Target, 7,8-dihydroneopterin aldolase from the PVC group of bacteria: MHDTDRLELLGLEVACIIGDLPEERGREQRLLVDVSLTCDLTAAGASDALRDTVDYAALAAAIRAELRAARCQMIERAAECVARVCLDDPRVRSVRVRVEKQGAVPGLRAAAVTVTRQRGGGPA

Starting nanobody: EVQLVESGGGLVQAGESLRLSCAASGSIDGFVIMGWYRQPPGKQREGVAAIYPGGNTAYAESVKGRFAISKANAKNTVYLQMNSLRPEDTAVYYCKVYTETGPYWGQGTQVTVSS

The predicted pose of the binder on its target:
Amino acid sequence: MHDTDRLELLGLEVACIIGDLPEERGREQRLLVDVSLTCDLTAAGASDALRDTVDYAALAAAIRAELRAARCQMIERAAECVARVCLDDPRVRSVRVRVEKQGAVPGLRAAAVTVTRQRGGGPA
Amino acid sequence: EVQLVESGGGLVQAGESLRLSCAASGSIDGFVIMGWYRQPPGKQREGVAAIYPGGNTAYAESVKGRFAISKANAKNTVYLQMNSLRPEDTAVYYCKVYTETGPYWGQGTQVTVSS
């Protein structure tokens, strides 16, 4: 009944190495990350208990740690890394990730990628 | 920087139990998420269990009610208690820990369950 429940983390800023230019490999830039997870929220809604839901504060910190360690060149790779972190929680069935890099091109506000990934088993 | 070493794997018969340990070389008091994964023969690595700082745990449906993840911060160790083991639980089991400095993986421990 609640297979489409979503938990969202919106506007997570991550300071990390991102980009393929030589000058980018030595300085941090900010990525803006949005995440939308499909998971069953019925137990948390019924119990009003943190132990029954995805700990979104811990998840945000894990996303930051992953992106800082990965030092990605492409924002497509960064989105994949974020998706993996989210799917590390077995309760998460699918995740939609948007990664935004501001100032990537003069005159362009941002470049962004959106990916959707599901826990093994292929397309729904 | 954290290094993780798994232990406790081995050969057991169906219905038996094993307890896996994952010892960390550094403090895990500041961990963000800890988890166990497994890679069955010829298959992709899959998540088994996760534990969050507040004690919140999550399990794959295939192991719910049989496996329990726990941690002992004073020993810098995370555990996976595996009860009622089945042949399909045969896999290399890995622990993974997220801290503020990044994700860390162990090298894995083999668990083989014979019928």

The site is a largely helical patch of the target. Alanines 58, 61 and 62 offer a low, nonpolar surface, with Leu50, Arg51, Thr53 and Asp55 to one side and Val85, Asp88, Asp89, Pro90 and Arg91 nearby. Every structure here is computed, and every change in binding is a prediction rather than a measurement. Residues are numbered sequentially along each chain, without an antibody numbering scheme.

Each step makes substitutions in the incumbent, the best nanobody so far, and is judged against it.

The first step combines Val32Thr, Ala58Leu and Tyr59Arg, and predicted binding is sharply reduced. The model finds no reliable way to dock this variant. Threonine puts a hydroxyl where the binder's Val32 met the target's alanines, and leucine may crowd the spot where the binder's Ala58 sat against target Pro90 and Arg91.

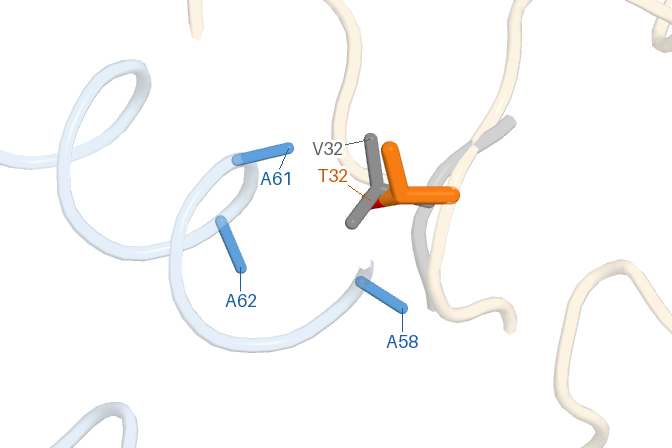
Val32Thr beside target Ala58, Ala61 and Ala62, with the old side chain in gray, the new one in orange and target residues in blue. Here and below, any dashes link polar atoms that lie close in one sampled model; the text goes by what most predictions agree on, which may be fewer bonds.

Val32Leu with Tyr59His is predicted to boost binding, and the pair is carried forward. Leu32, in CDR1, concentrates on target Ala61, while the binder's Pro53 now meets target Ala58. Histidine only grazes target Pro90, as tyrosine did, so a better nonpolar fit around position 32 is a plausible explanation.

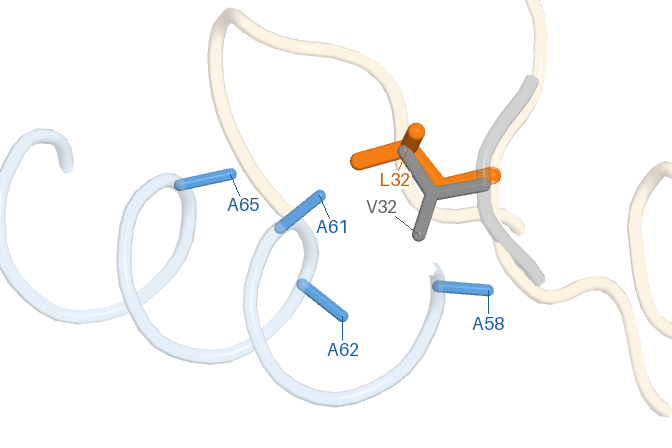
Val32Leu with target Ala58, Ala61, Ala62 and Ala65.

Next come Thr57Ile, His59Tyr and Gly102Ala, which come out ahead in the prediction and join the incumbent. All three positions remain at the fringe of the interface, so their contacts explain little. Elsewhere, the binder's framework Tyr37 gains a hydrogen bond to the backbone of target Asp88, while its Ile33 eases away from target Leu59.

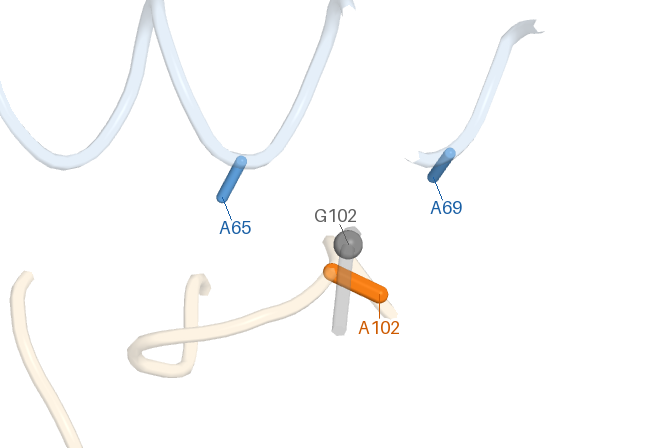
Gly102Ala near target Ala65 and Ala69.

With Ile33Leu, Tyr52Asn, Pro53Val and Thr101Val, the nanobody is far less likely to bind, by the model. No dependable complex emerges. The main suspect is the loss of Tyr52 in CDR2, which lay against target Asp55, Ala58 and Asp89 and hydrogen-bonded to Asp89. Asparagine can form hydrogen bonds, but lacks the ring's reach and breadth.

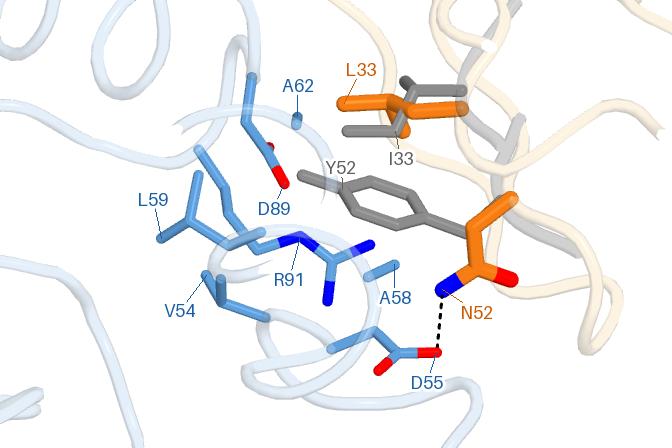
Tyr52Asn and Ile33Leu among target Asp55, Ala58, Leu59, Ala62 and Asp89.

Tyr52Ala, Ala58Leu and Tyr59Pro together are far inferior by the score. Again the placement is uncertain. Alanine strips away the ring and hydroxyl that served target Asp89, leucine adds bulk beside target Pro90, and proline may distort the binder's strand. Any of these could be responsible.

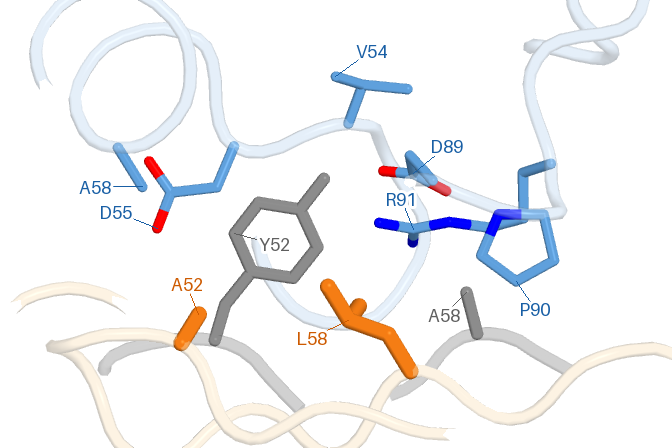
Tyr52Ala and Ala58Leu with target Asp55, Ala58, Asp89, Pro90 and Arg91.

Predicted binding is reduced by Asp29Ser, Leu32Val, Ile57Thr and Ala102Asn. Valine still reaches target Ala61 and Ala62, both of which Leu32 touches in the incumbent, and the other three positions make little or no contact. The binder's Ile33 replaces its Pro53 against target Ala58. These shifts offer no clear cause, though the step does undo three earlier substitutions.

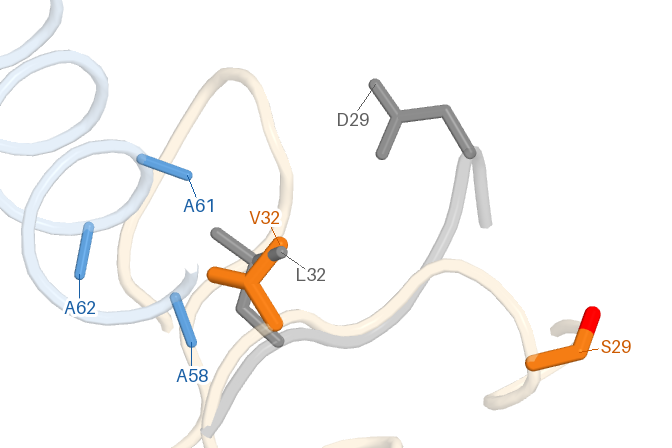
Leu32Val and Asp29Ser, shown with target Ala58, Ala61 and Ala62.

The set of Leu32Met, Tyr52Leu and Tyr98Gly falls far behind in the prediction. The model cannot settle on a binding mode. Tyr98, in CDR3, had spanned target Ala62, Val85 and Asp88 and hydrogen-bonded to Asp88, none of which glycine's missing side chain can do. Leucine at 52 likewise has no hydroxyl for target Asp89.

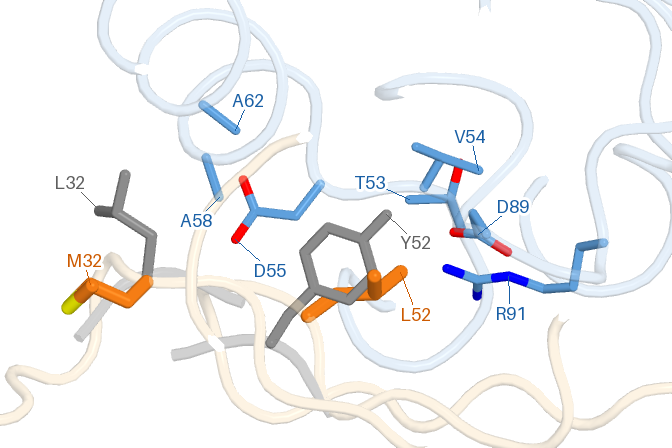
Tyr52Leu and Leu32Met, with the variant laid onto the earlier design's pose, near target Asp55, Ala58, Ala62 and Asp89.

Leu32Val, Ile33Leu and Tyr98Arg are predicted to diminish binding greatly. No trustworthy complex is found here either. Arginine might seem a natural partner for target Asp88, but the binder's Lys96 already forms that salt bridge, and a flexible, charged chain is probably a poor cover for target Ala62 and Val85.

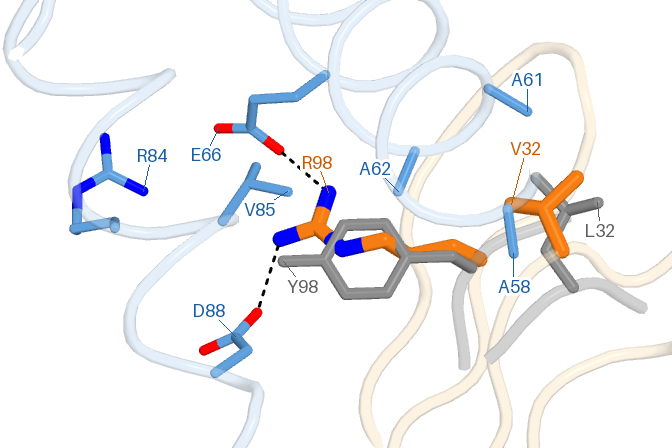
Tyr98Arg and Leu32Val with target Ala61, Ala62, Val85 and Asp88.

After Pro53Ser, Ile57Thr and Thr101Glu, predicted binding is essentially unchanged, and the incumbent stays. Serine gives up proline's contact with target Ala58, Thr57 skims target Arg51 and Arg91, and Glu101 stays at the margin near target Ala65 and Ala69. These positions appear tolerant, unless their effects cancel.

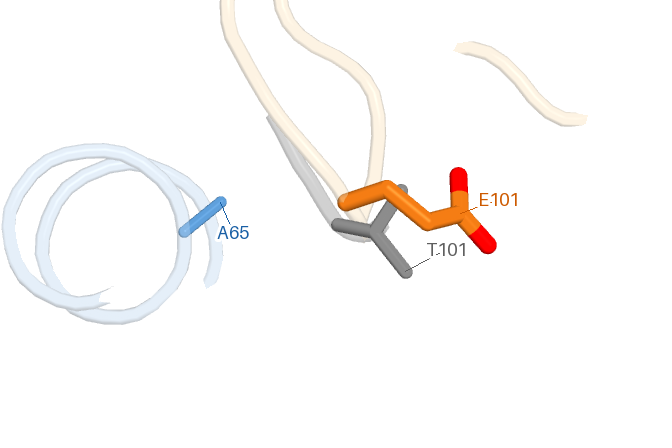
Thr101Glu beside target Ala65.

A variant with Leu32Phe, Tyr59Met and Tyr98Ile proves much inferior by the score. Ile98 retains target Ala62 but loses Val85 and Asp88, and Phe32 keeps only Ala61. The binder's Tyr37 also loses its bond to the Asp88 backbone. New contacts, including a salt bridge from binder Lys96 to target Glu66, do not compensate, which suggests that the grip around Asp88 matters more.

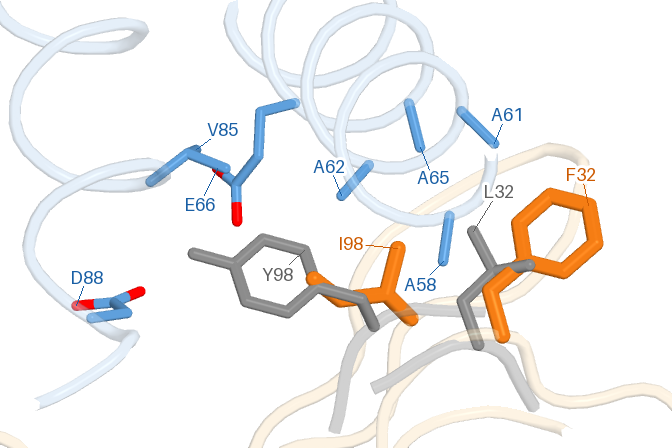
Tyr98Ile and Leu32Phe with target Ala61, Ala62, Glu66, Val85 and Asp88.

Pro53Lys, Gly54Arg, Asn56Ser and Thr101Glu arrive together, and predicted binding is improved, making this the new incumbent. Where glycine had no steady contact, Arg54 lies along target Leu50 and forms a salt bridge with Asp55, using both its hydrocarbon stem and its charged tip. Ser56 keeps asparagine's hydrogen bonds to target Arg91 and the Thr53 backbone but drops those to the Leu50 and Arg51 backbone. The binder's Ile57 now bonds to target Arg51, backbone to backbone, and its Ile33 regains target Leu59. Lys53 and Glu101 hardly engage, so positions 54 and 56 are the likelier sources of the gain.

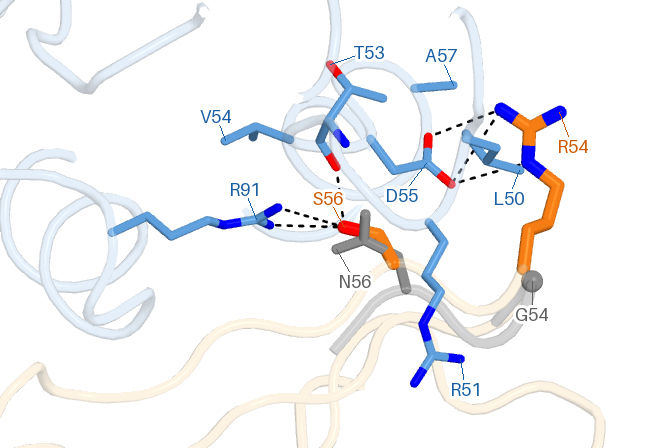
Asn56Ser and Gly54Arg with target Leu50, Arg51, Thr53, Asp55 and Arg91.

Ser56Asn with Pro103Leu leaves the nanobody much less likely to bind, by the model. Asparagine reaches target Leu50 and Arg51 and keeps the Thr53 bond, but the hydrogen bond to Arg91 disappears. In CDR3, leucine only brushes target Glu66, where proline sat snugly. Either loss could matter.

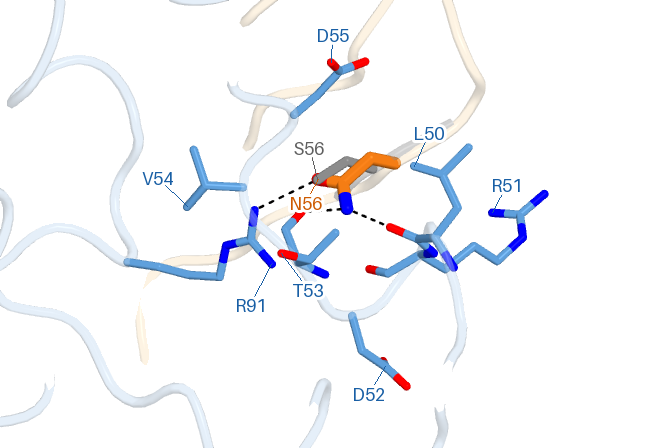
Ser56Asn among target Leu50, Arg51, Thr53 and Arg91.

Leu32Met and Tyr59Met come out behind in the prediction. Met32 shifts from target Ala61 and Ala62 to Ala58 and Ala61, while position 59 remains peripheral. Flexible methionine may fit this shallow surface less well than leucine, though the two substitutions cannot be separated.

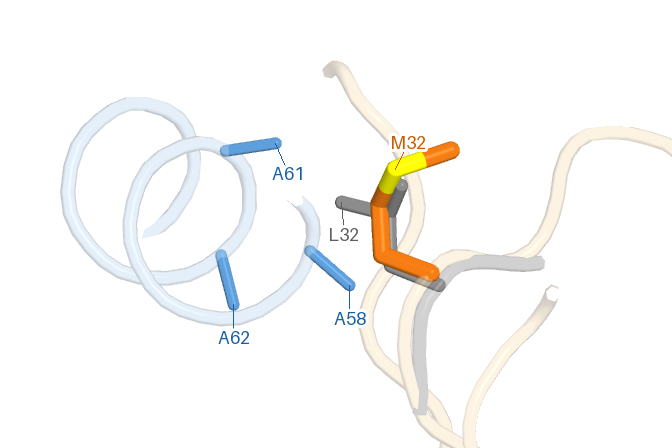
Leu32Met against target Ala58, Ala61 and Ala62.

Pairing Tyr52Ala with Thr99Phe is predicted to diminish binding severely. Ala52 loses target Asp89 and scarcely reaches Asp55 and Ala58, and Phe99 finds no steady partner. The disturbance spreads, as the binder's Leu32, Ile33 and Tyr37 lose their respective contacts with target Ala62, Leu59 and the Asp88 backbone, despite some new contacts elsewhere. Tyr52 seems to help seat the whole nanobody.

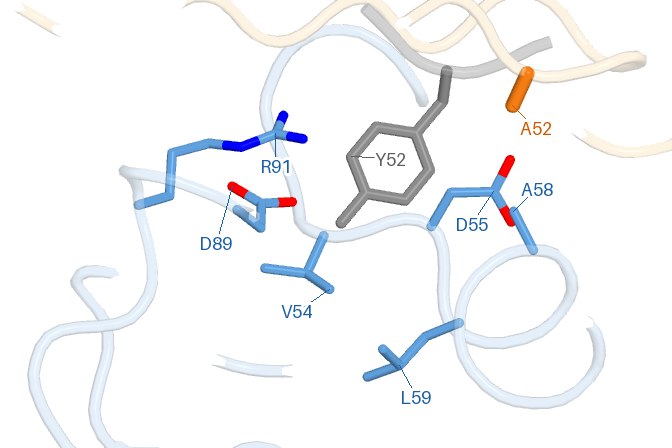
Tyr52Ala with target Asp55, Ala58, Leu59 and Asp89.

Arg54Gln plus Glu101Pro is inferior by the score. Glutamine still touches target Leu50 and Asp55 but, being neutral, cannot form the salt bridge. That points to the value of the charge, although proline could also affect the shape of CDR3.

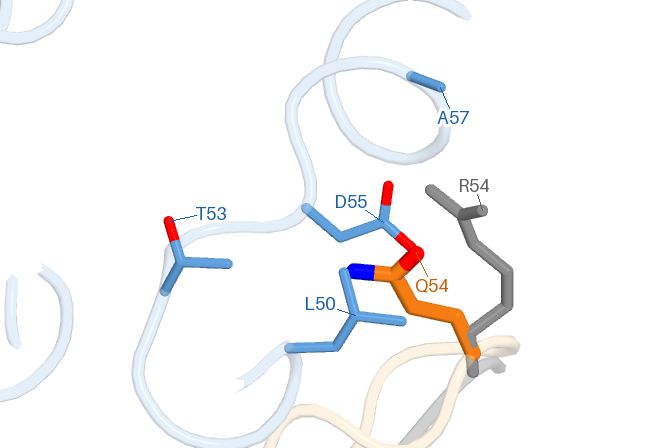
Arg54Gln near target Leu50 and Asp55.

With Arg54Gln, Ser56Asn and Thr99Gly, predicted binding is greatly reduced. Gln54 keeps target Leu50 but loses Asp55, and position 99 stays marginal. Asn56 recovers its original hydrogen bonds, yet the backbone bond between binder Ile57 and target Arg51 is lost. More hydrogen bonds from one side chain need not make a better interface.

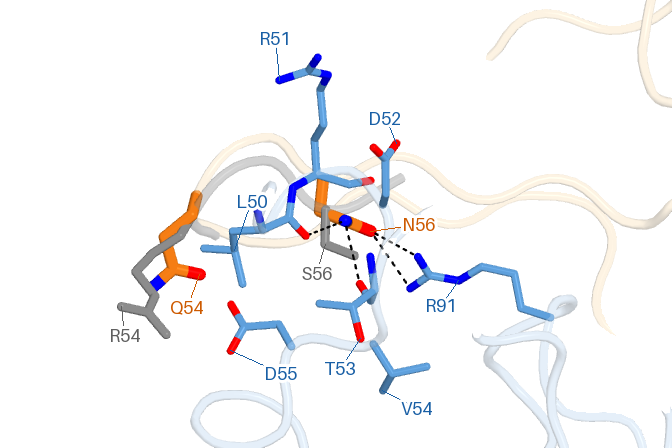
Ser56Asn and Arg54Gln with target Leu50, Arg51, Thr53, Asp55 and Arg91.

The best design overall carries Val32Leu, Pro53Lys, Gly54Arg, Asn56Ser, Thr57Ile, Thr101Glu and Gly102Ala. It is far ahead of the start in predicted binding, with a confidently modelled interface.

Its sequence is: EVQLVESGGGLVQAGESLRLSCAASGSIDGFLIMGWYRQPPGKQREGVAAIYKRGSIAYAESVKGRFAISKANAKNTVYLQMNSLRPEDTAVYYCKVYTEEAPYWGQGTQVTVSS

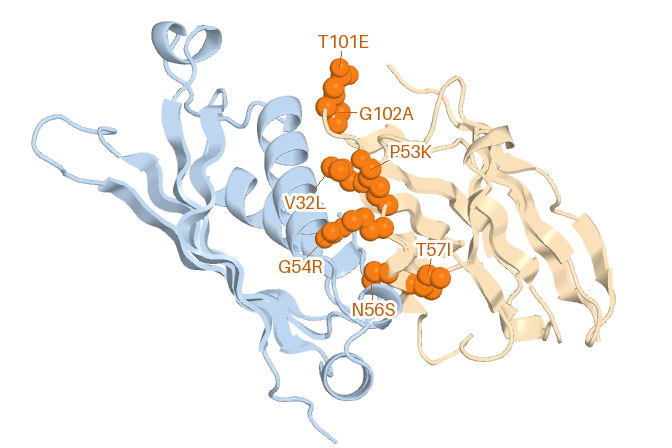
The whole final complex, with the target in pale blue, the binder in pale orange and side chains that differ from the start as orange spheres.

The predictions favor a binder built around two tyrosines: Tyr52, reaching target Asp89, and Tyr98, covering target Ala62 and Val85 while bonding to Asp88 alongside binder Tyr37 and Lys96. Every variant that replaces either tyrosine fares far worse, though always with other substitutions present. The models also favor leucine at binder position 32 against the target's alanines, a long positive side chain at 54 for target Leu50 and Asp55, and a small hydroxyl at 56 for target Thr53 and Arg91. Binder positions 53 and 101 appear to have more freedom. On less direct evidence, the predictions argue against adding bulk at the binder's Ala58, replacing its Ile33 or Pro103, or trading its hold on target Asp88 for contacts elsewhere.